Researcher: The target is a DUF4385 domain-containing protein from a Pseudomonadota bacterium.

Target sequence: MKKQVPRRLTHAKKLAFEKRSKLETNDRAFNYQLNYKTLNLRENPLLYRVGRSEQGVLLVEPYKSEILPHWKFKTPEDAKVSSQAILKLFEAYKKNEDFIGMDMARKFLQMGYTRSRRYANHASGQKYAPDGSLLPFKNDDVKAASAEVFRKAWWEAETDEAYVLLKAIWQNAFG

Starting minibinder: MSDKLVKIARRFLERLAEYMSKESGPEYRAYVAYDKDRGYLFAMIAPSDSGESPEEAVRALRELLRRRRR

Computed backbone of the complex, before any changes:
Amino acid sequence: MKKQVPRRLTHAKKLAFEKRSKLETNDRAFNYQLNYKTLNLRENPLLYRVGRSEQGVLLVEPYKSEILPHWKFKTPEDAKVSSQAILKLFEAYKKNEDFIGMDMARKFLQMGYTRSRRYANHASGQKYAPDGSLLPFKNDDVKAASAEVFRKAWWEAETDEAYVLLKAIWQNAFG
Amino acid sequence: MSDKLVKIARRFLERLAEYMSKESGPEYRAYVAYDKDRGYLFAMIAPSDSGESPEEAVRALRELLRRRRR
């Protein structure tokens, strides 16, 4: 029964919510406990979880090794060539109904955006120094242009009808 | 949902059933149907020895969803 007003929950409802939430997090979140150095996710696909953002993008094989050689972001020209190559891999994965490949390609495009955006804002690509102090802010127009190229390609992957459908199915079934 | 997307979903779920069959004892099959009247895509993966046709599987899933709406 859904309650209309109170933020206060009975003890039993709190326990049930906490148990379900904990199980869903453990069972459906990206799993960092797997040995990705020896694991082939194309051969063991049911172990994959989408996770949040670009989690696992540098871990999940063989897809990382297939996509990373095409990933470059230093200049807008690099980003253009890189994003188009990765979108081509995305389409090849789609033709083979390889959702993990599609999702990994999406994650690399997202990482292209986030990494380029970070370097546009900070010279080292880091916001904080190891001692916790804030590094100098910088607005690098070249890296900002690279970020926009990746953002557009990332949007293409995220809004692809097949990707949206398959992602919903996968996340419903596994996470 | 277009016929193309339904075909993509069906083939995708068939591959999932194939992987499940390799990991467990029973052979699994995917059952997929699109209900145009309700706008629903119904899908189920179940052991192949269940004897269910795609229409029977869709009927069973619709019944489960109807009971869960309460």

Modeller: All structures and outcomes here are computed predictions, not measurements.

Researcher: The first candidate makes two replacements in the binder's first helix, F12→V and Y19→D. What do the original residues touch, and what happens?

Modeller: F12 sits against target F99, L166, I169 and W170, and Y19 against target P45 and L46. The modelled interface deteriorates sharply from the start. The binder has no reliable placement, probably because a small valine and a charged aspartate cannot cover these hydrophobic patches, though their effects cannot be separated.

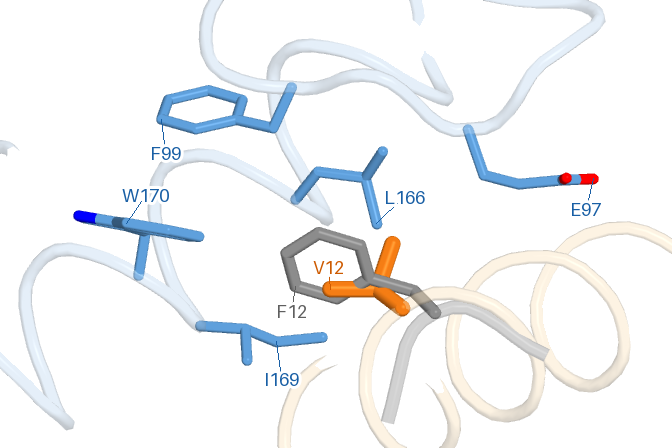
F12→V laid onto the earlier pose, with the old side chain gray, the new one orange, and target E97, F99, L166, I169 and W170 blue. These views use one predicted model apiece and draw its polar contacts as dashes; the text follows the consensus of the predictions, so the two can differ.

Researcher: What about Y28→W, on the binder's first strand, where tyrosine makes no lasting target contact?

Modeller: The prediction is essentially unchanged, so the start remains the working design. The binder shifts, but tryptophan finds no steady partner either.

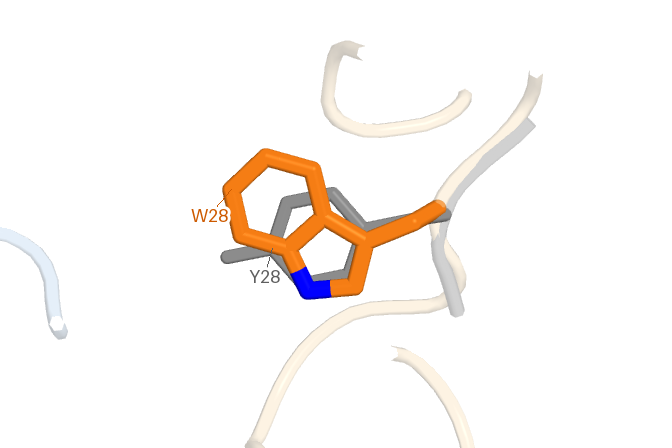
Y28→W, with no target residue close enough to draw.

Researcher: Next come F12→R, L16→P and Y19→W. Between the two aromatic residues on the first helix, L16 touches target L46, W170 and F174.

Modeller: This candidate underperforms badly in silico, with no dependable binding position. Arginine brings charge to a hydrophobic patch and proline tends to break helices, so either could be responsible. The tryptophan's own effect is unknown here.

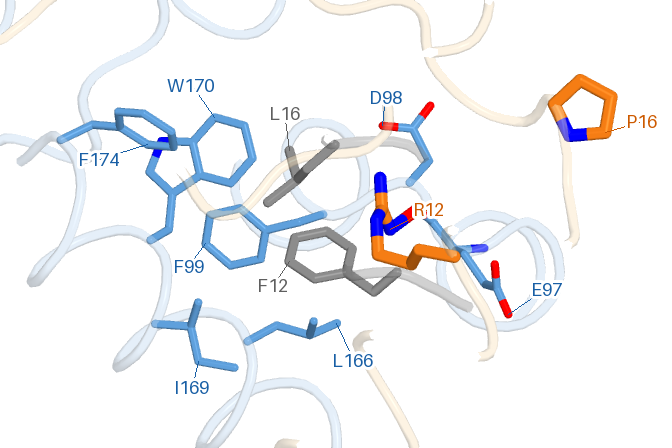
F12→R and L16→P with target E97, D98, F99, L166, I169, W170 and F174.

Researcher: And I8→Y with L16→S? I8, also on the first helix, rests on target L166, while L16 covers the patch around target W170.

Modeller: The modelled interface deteriorates severely, and the binder's placement becomes uncertain. Small, polar serine probably leaves that patch uncovered, and tyrosine may be too bulky at position 8.

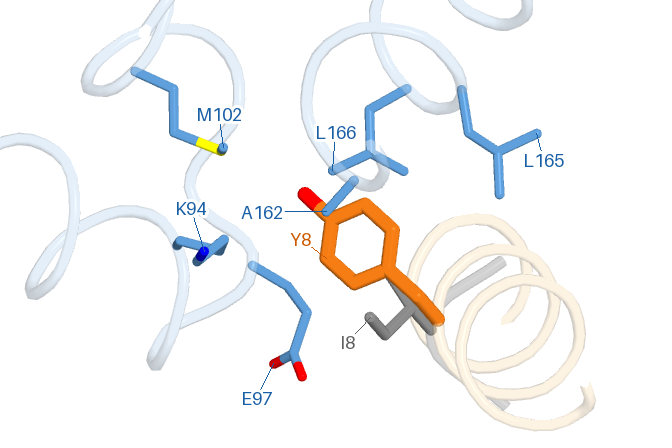
I8→Y laid onto the earlier pose, with target K94, E97, M102, A162, L165 and L166.

Researcher: What does F12→Y do alone, where the ring meets target F99, L166, I169 and W170?

Modeller: It underperforms in silico, and no trustworthy arrangement emerges. Tyrosine adds only a hydroxyl, which suggests that this hydrophobic pocket lacks either the room or a hydrogen-bond partner for it.

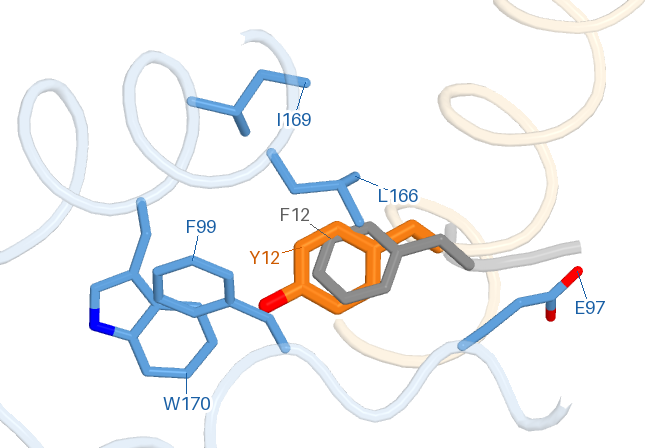
F12→Y among target E97, F99, L166, I169 and W170.

Researcher: How about L16→I, changing the leucine that lies against target L46, W170 and F174?

Modeller: The modelled interface improves, and this becomes the working design. The binder shifts, with I16 touching target W170 and F174 but no longer L46. Isoleucine keeps leucine's size and hydrophobicity but branches nearer the backbone, which may fit those rings better.

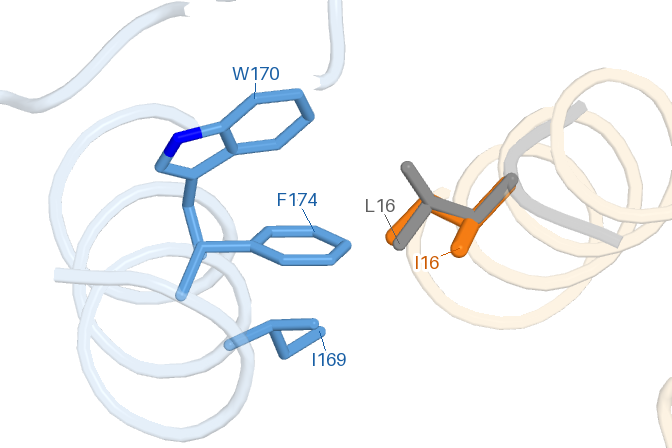
L16→I with target I169, W170 and F174, the old binder laid onto the new pose.

Researcher: Then R11→K with Y31→A. On the first helix, R11 packs against target E97 and forms a salt bridge with it; Y31, on the first strand, has no stable target contact.

Modeller: The result is about level, and neither is kept. In a shifted pose, K11 still touches E97 but lacks the salt bridge, and A31 stays off the target. That bridge may therefore be dispensable.

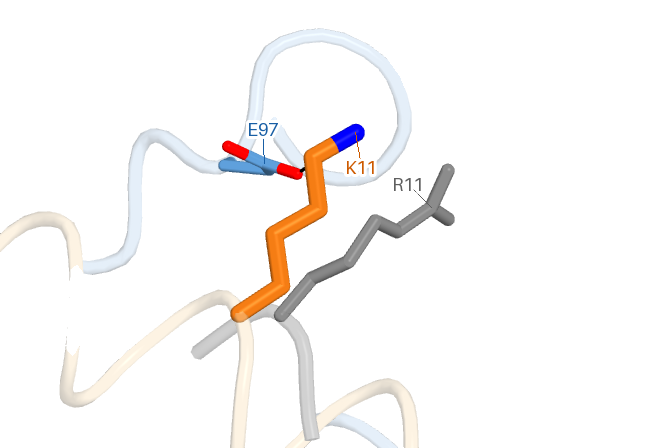
R11→K beside target E97.

Researcher: What follows from I8→M and F42→V? I8 contacts target L166, while F42, on the second strand, has no regular partner on the target.

Modeller: The pair outperforms the working design in silico, and both are carried forward. The binder adopts a different pose, where M8 reaches target A162 as well as L166 and V42 remains outside the interface. Flexible methionine may follow the target helix better, but V42 could contribute by altering the binder's own packing.

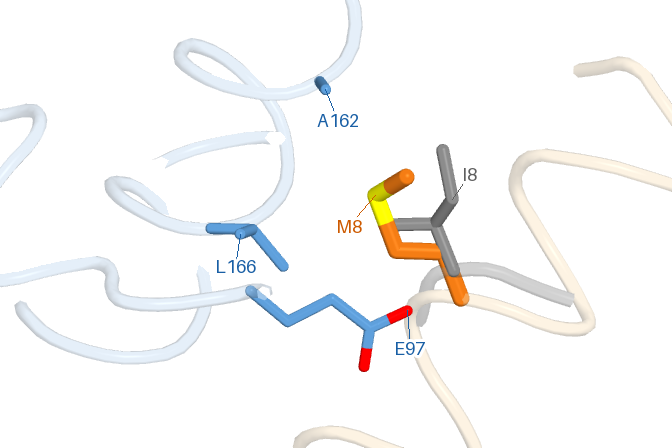
I8→M with target E97, A162 and L166.

Researcher: Now R11→Y, Y28→R and L41→H. R11 holds the salt bridge to target E97, Y28 has no lasting contact, and L41, on the second strand, grazes target L165.

Modeller: The modelled interface deteriorates greatly, leaving no reliable placement. Tyrosine cannot form the bridge, but the lysine candidate loses it without evident cost. Tyrosine's bulk, or disruption of the binder's strands by the other replacements, may matter more.

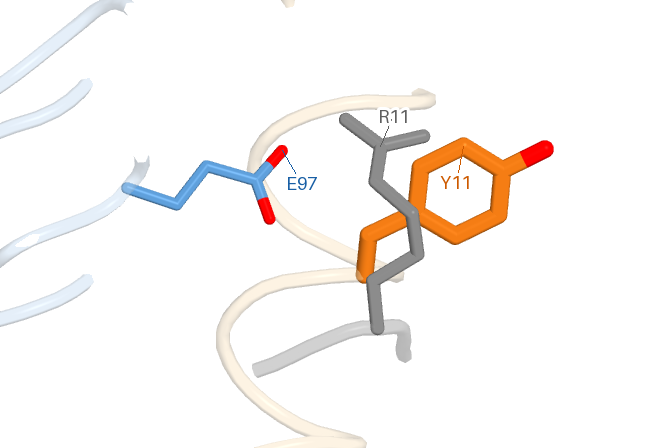
R11→Y laid onto the earlier pose, beside target E97.

Researcher: What about A9→I, R15→L and E23→M, all on the first helix? A9 touches target L165, and E23 skims target N44 and L46. R15 lies against target E97, forming a salt bridge and a hydrogen bond to its backbone.

Modeller: This candidate underperforms by a wide margin in silico. I9 retains target L165 and M23 settles on target L46, but L15 only brushes target N96 and E97. As the binder shifts, its M8 trades target L166 for K94, and its L13 loses target I169. Losing arginine's polar bonds is a plausible cause, though extra bulk at position 9 could also displace the helix.

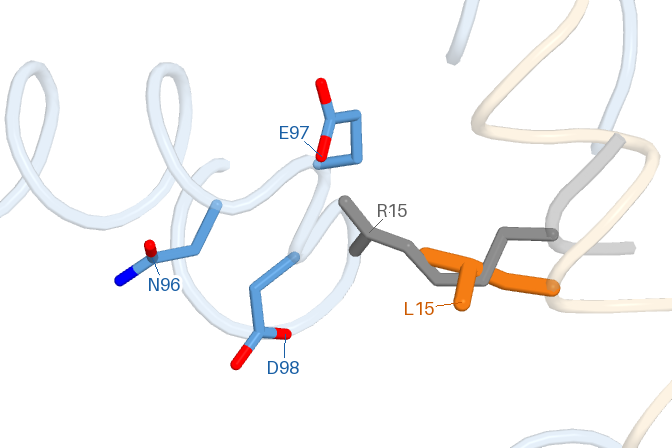
R15→L with target N96, E97 and D98.

Researcher: And S24→Y, at a binder loop position with no consistent target contact?

Modeller: The modelled interface holds about steady, so serine stays. The pose moves, and binder Y24 and E23 both meet target L46. The contacts do not explain why this brings no gain.

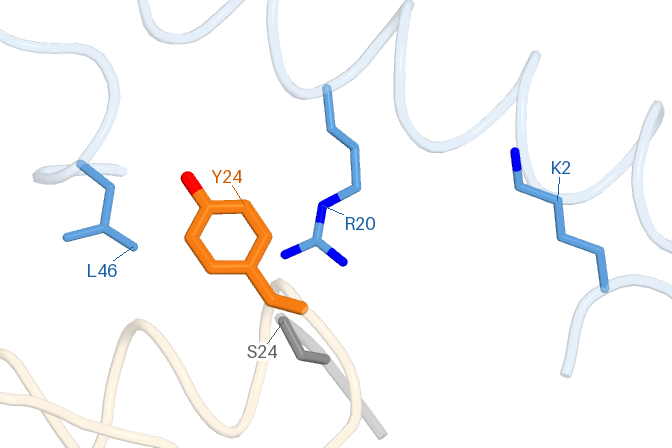
S24→Y with target K2, R20 and L46.

Researcher: What happens with I16→V, where isoleucine sits against target W170 and F174?

Modeller: It underperforms in silico, and isoleucine is retained. Valine touches the same two rings in a shifted pose but, being one carbon smaller, probably fills the space less well. Together with the leucine comparison, this suggests that both volume and shape matter.

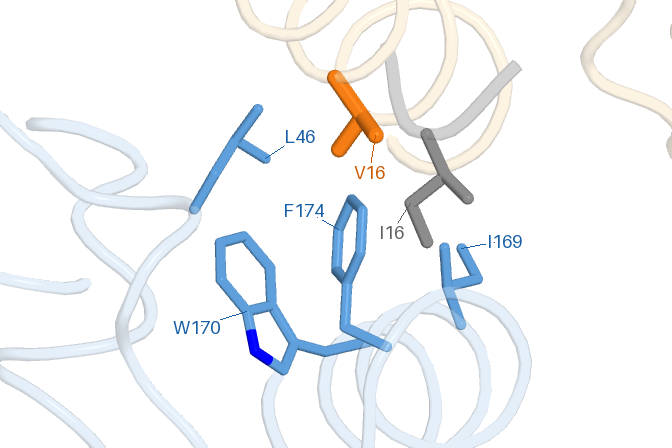
I16→V with target L46, I169, W170 and F174.

Researcher: Y28→W comes up again, with the tyrosine still lacking a steady target contact. How does it fare in this background?

Modeller: Again there is no appreciable change, and it is not kept. The binder shifts, but W28 gains no lasting hold on the target.

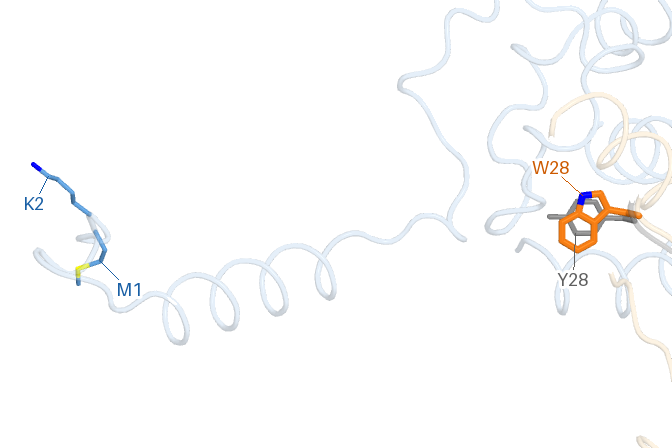
Y28→W with target M1 and K2.

Researcher: What about Y19→W alone? The tyrosine lies over target P45 and L46.

Modeller: The modelled interface improves, and W19 joins the working design. With a shift in pose, it keeps both contacts and adds target W170, so the larger ring appears to link neighbouring hydrophobic patches. The earlier candidate containing it probably suffers from its arginine and proline instead.

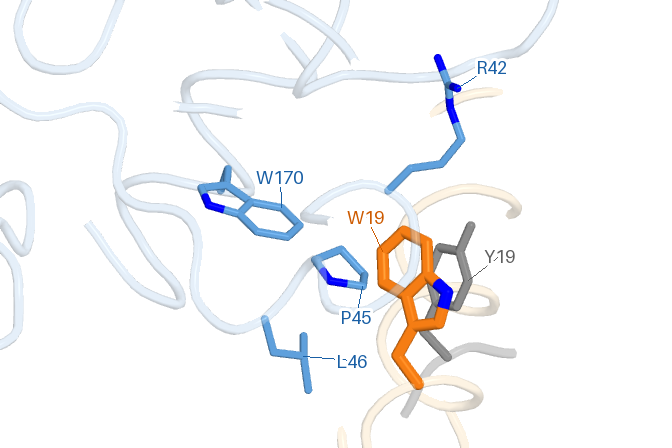
Y19→W with target R42, P45, L46 and W170.

Researcher: Next are E23→A, G39→N and L64→E. E23 now rests on target L46; G39 on the second strand and L64 on the second helix have no persistent target contact.

Modeller: This candidate outperforms the working design in silico, and all three are kept. The binder shifts so that its M20 packs against target L46, which A23 only grazes. N39 and E64 remain without steady contacts. Removing a charge beside that leucine may help, but no single replacement can take the credit.

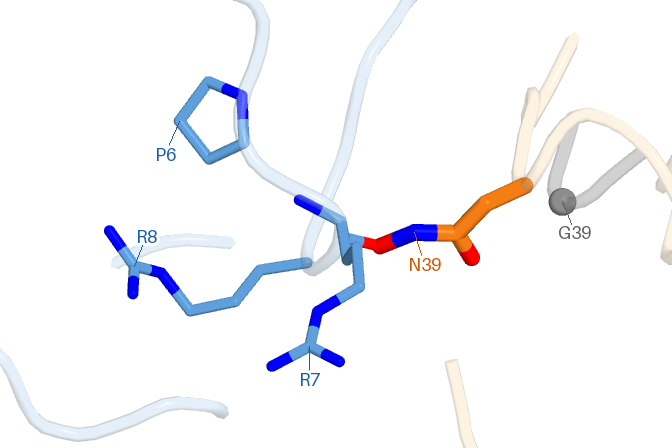
G39→N with target P6, R7 and R8, the old binder laid onto the new pose.

Researcher: And L41→F, S50→D and L61→A? L41 lightly touches target L165 and I169, while S50 in a loop and L61 on the second helix make no stable target contact.

Modeller: The modelled interface deteriorates, so none is adopted. In the shifted pose, F41 and D50 have no steady target partner, and A61 just brushes target L9. The contacts explain little; changing two leucines may disturb the binder's core.

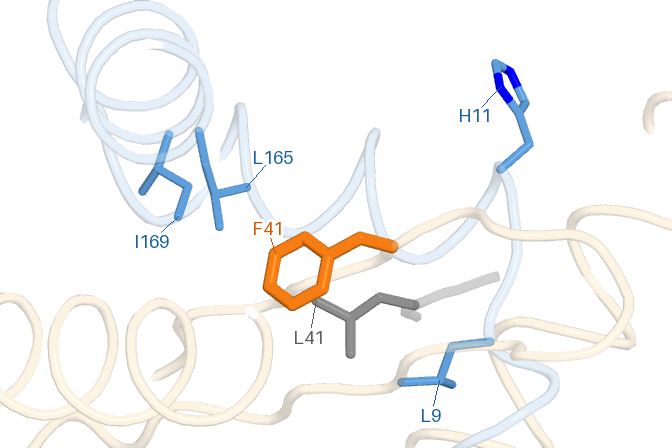
L41→F with target L9, H11, L165 and I169.

Researcher: Which design is best overall?

Modeller: The one carrying I8→M, L16→I, Y19→W, E23→A, G39→N, F42→V and L64→E. It far outperforms the start in silico, with a confidently predicted interface.

Its sequence: MSDKLVKMARRFLERIAEWMSKASGPEYRAYVAYDKDRNYLVAMIAPSDSGESPEEAVRALREELRRRRR

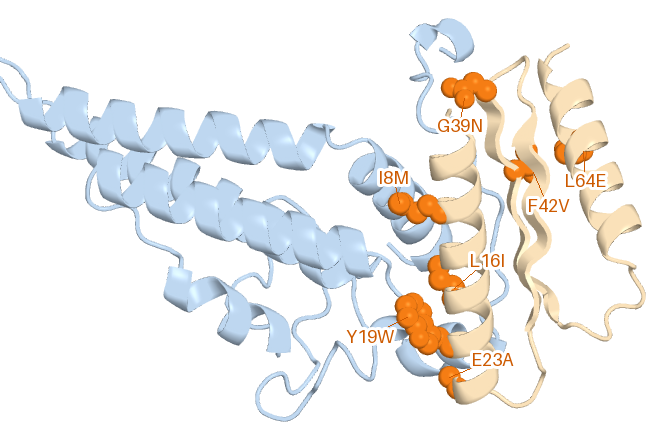
The final complex, with the target pale blue, the binder pale orange and side chains that differ from the start as orange spheres.

Researcher: So what does this target want from a binder?

Modeller: The predictions favor a helix with a closely fitted hydrophobic face. At its centre, they prefer phenylalanine at binder position 12 against target F99, L166, I169 and W170; isoleucine at 16 against target W170 and F174; and tryptophan at 19 spanning target P45, L46 and W170.

Binder M1, L5, M8, A9 and L13 extend that nonpolar face along the target helix from E161 to I169. At the other end, binder M20 covers target L46 and, with binder Y28, target A16. Binder R11 and R15 form salt bridges to target E97. Lysine seems tolerated at 11, while arginine looks worth keeping at 15, although neither position is changed alone.

The predictions argue against adding a hydroxyl at 12 or shrinking the side chain at 16. Less directly, from combined replacements, they disfavor charge at 12 or 19, proline or serine at 16, and replacing binder L41.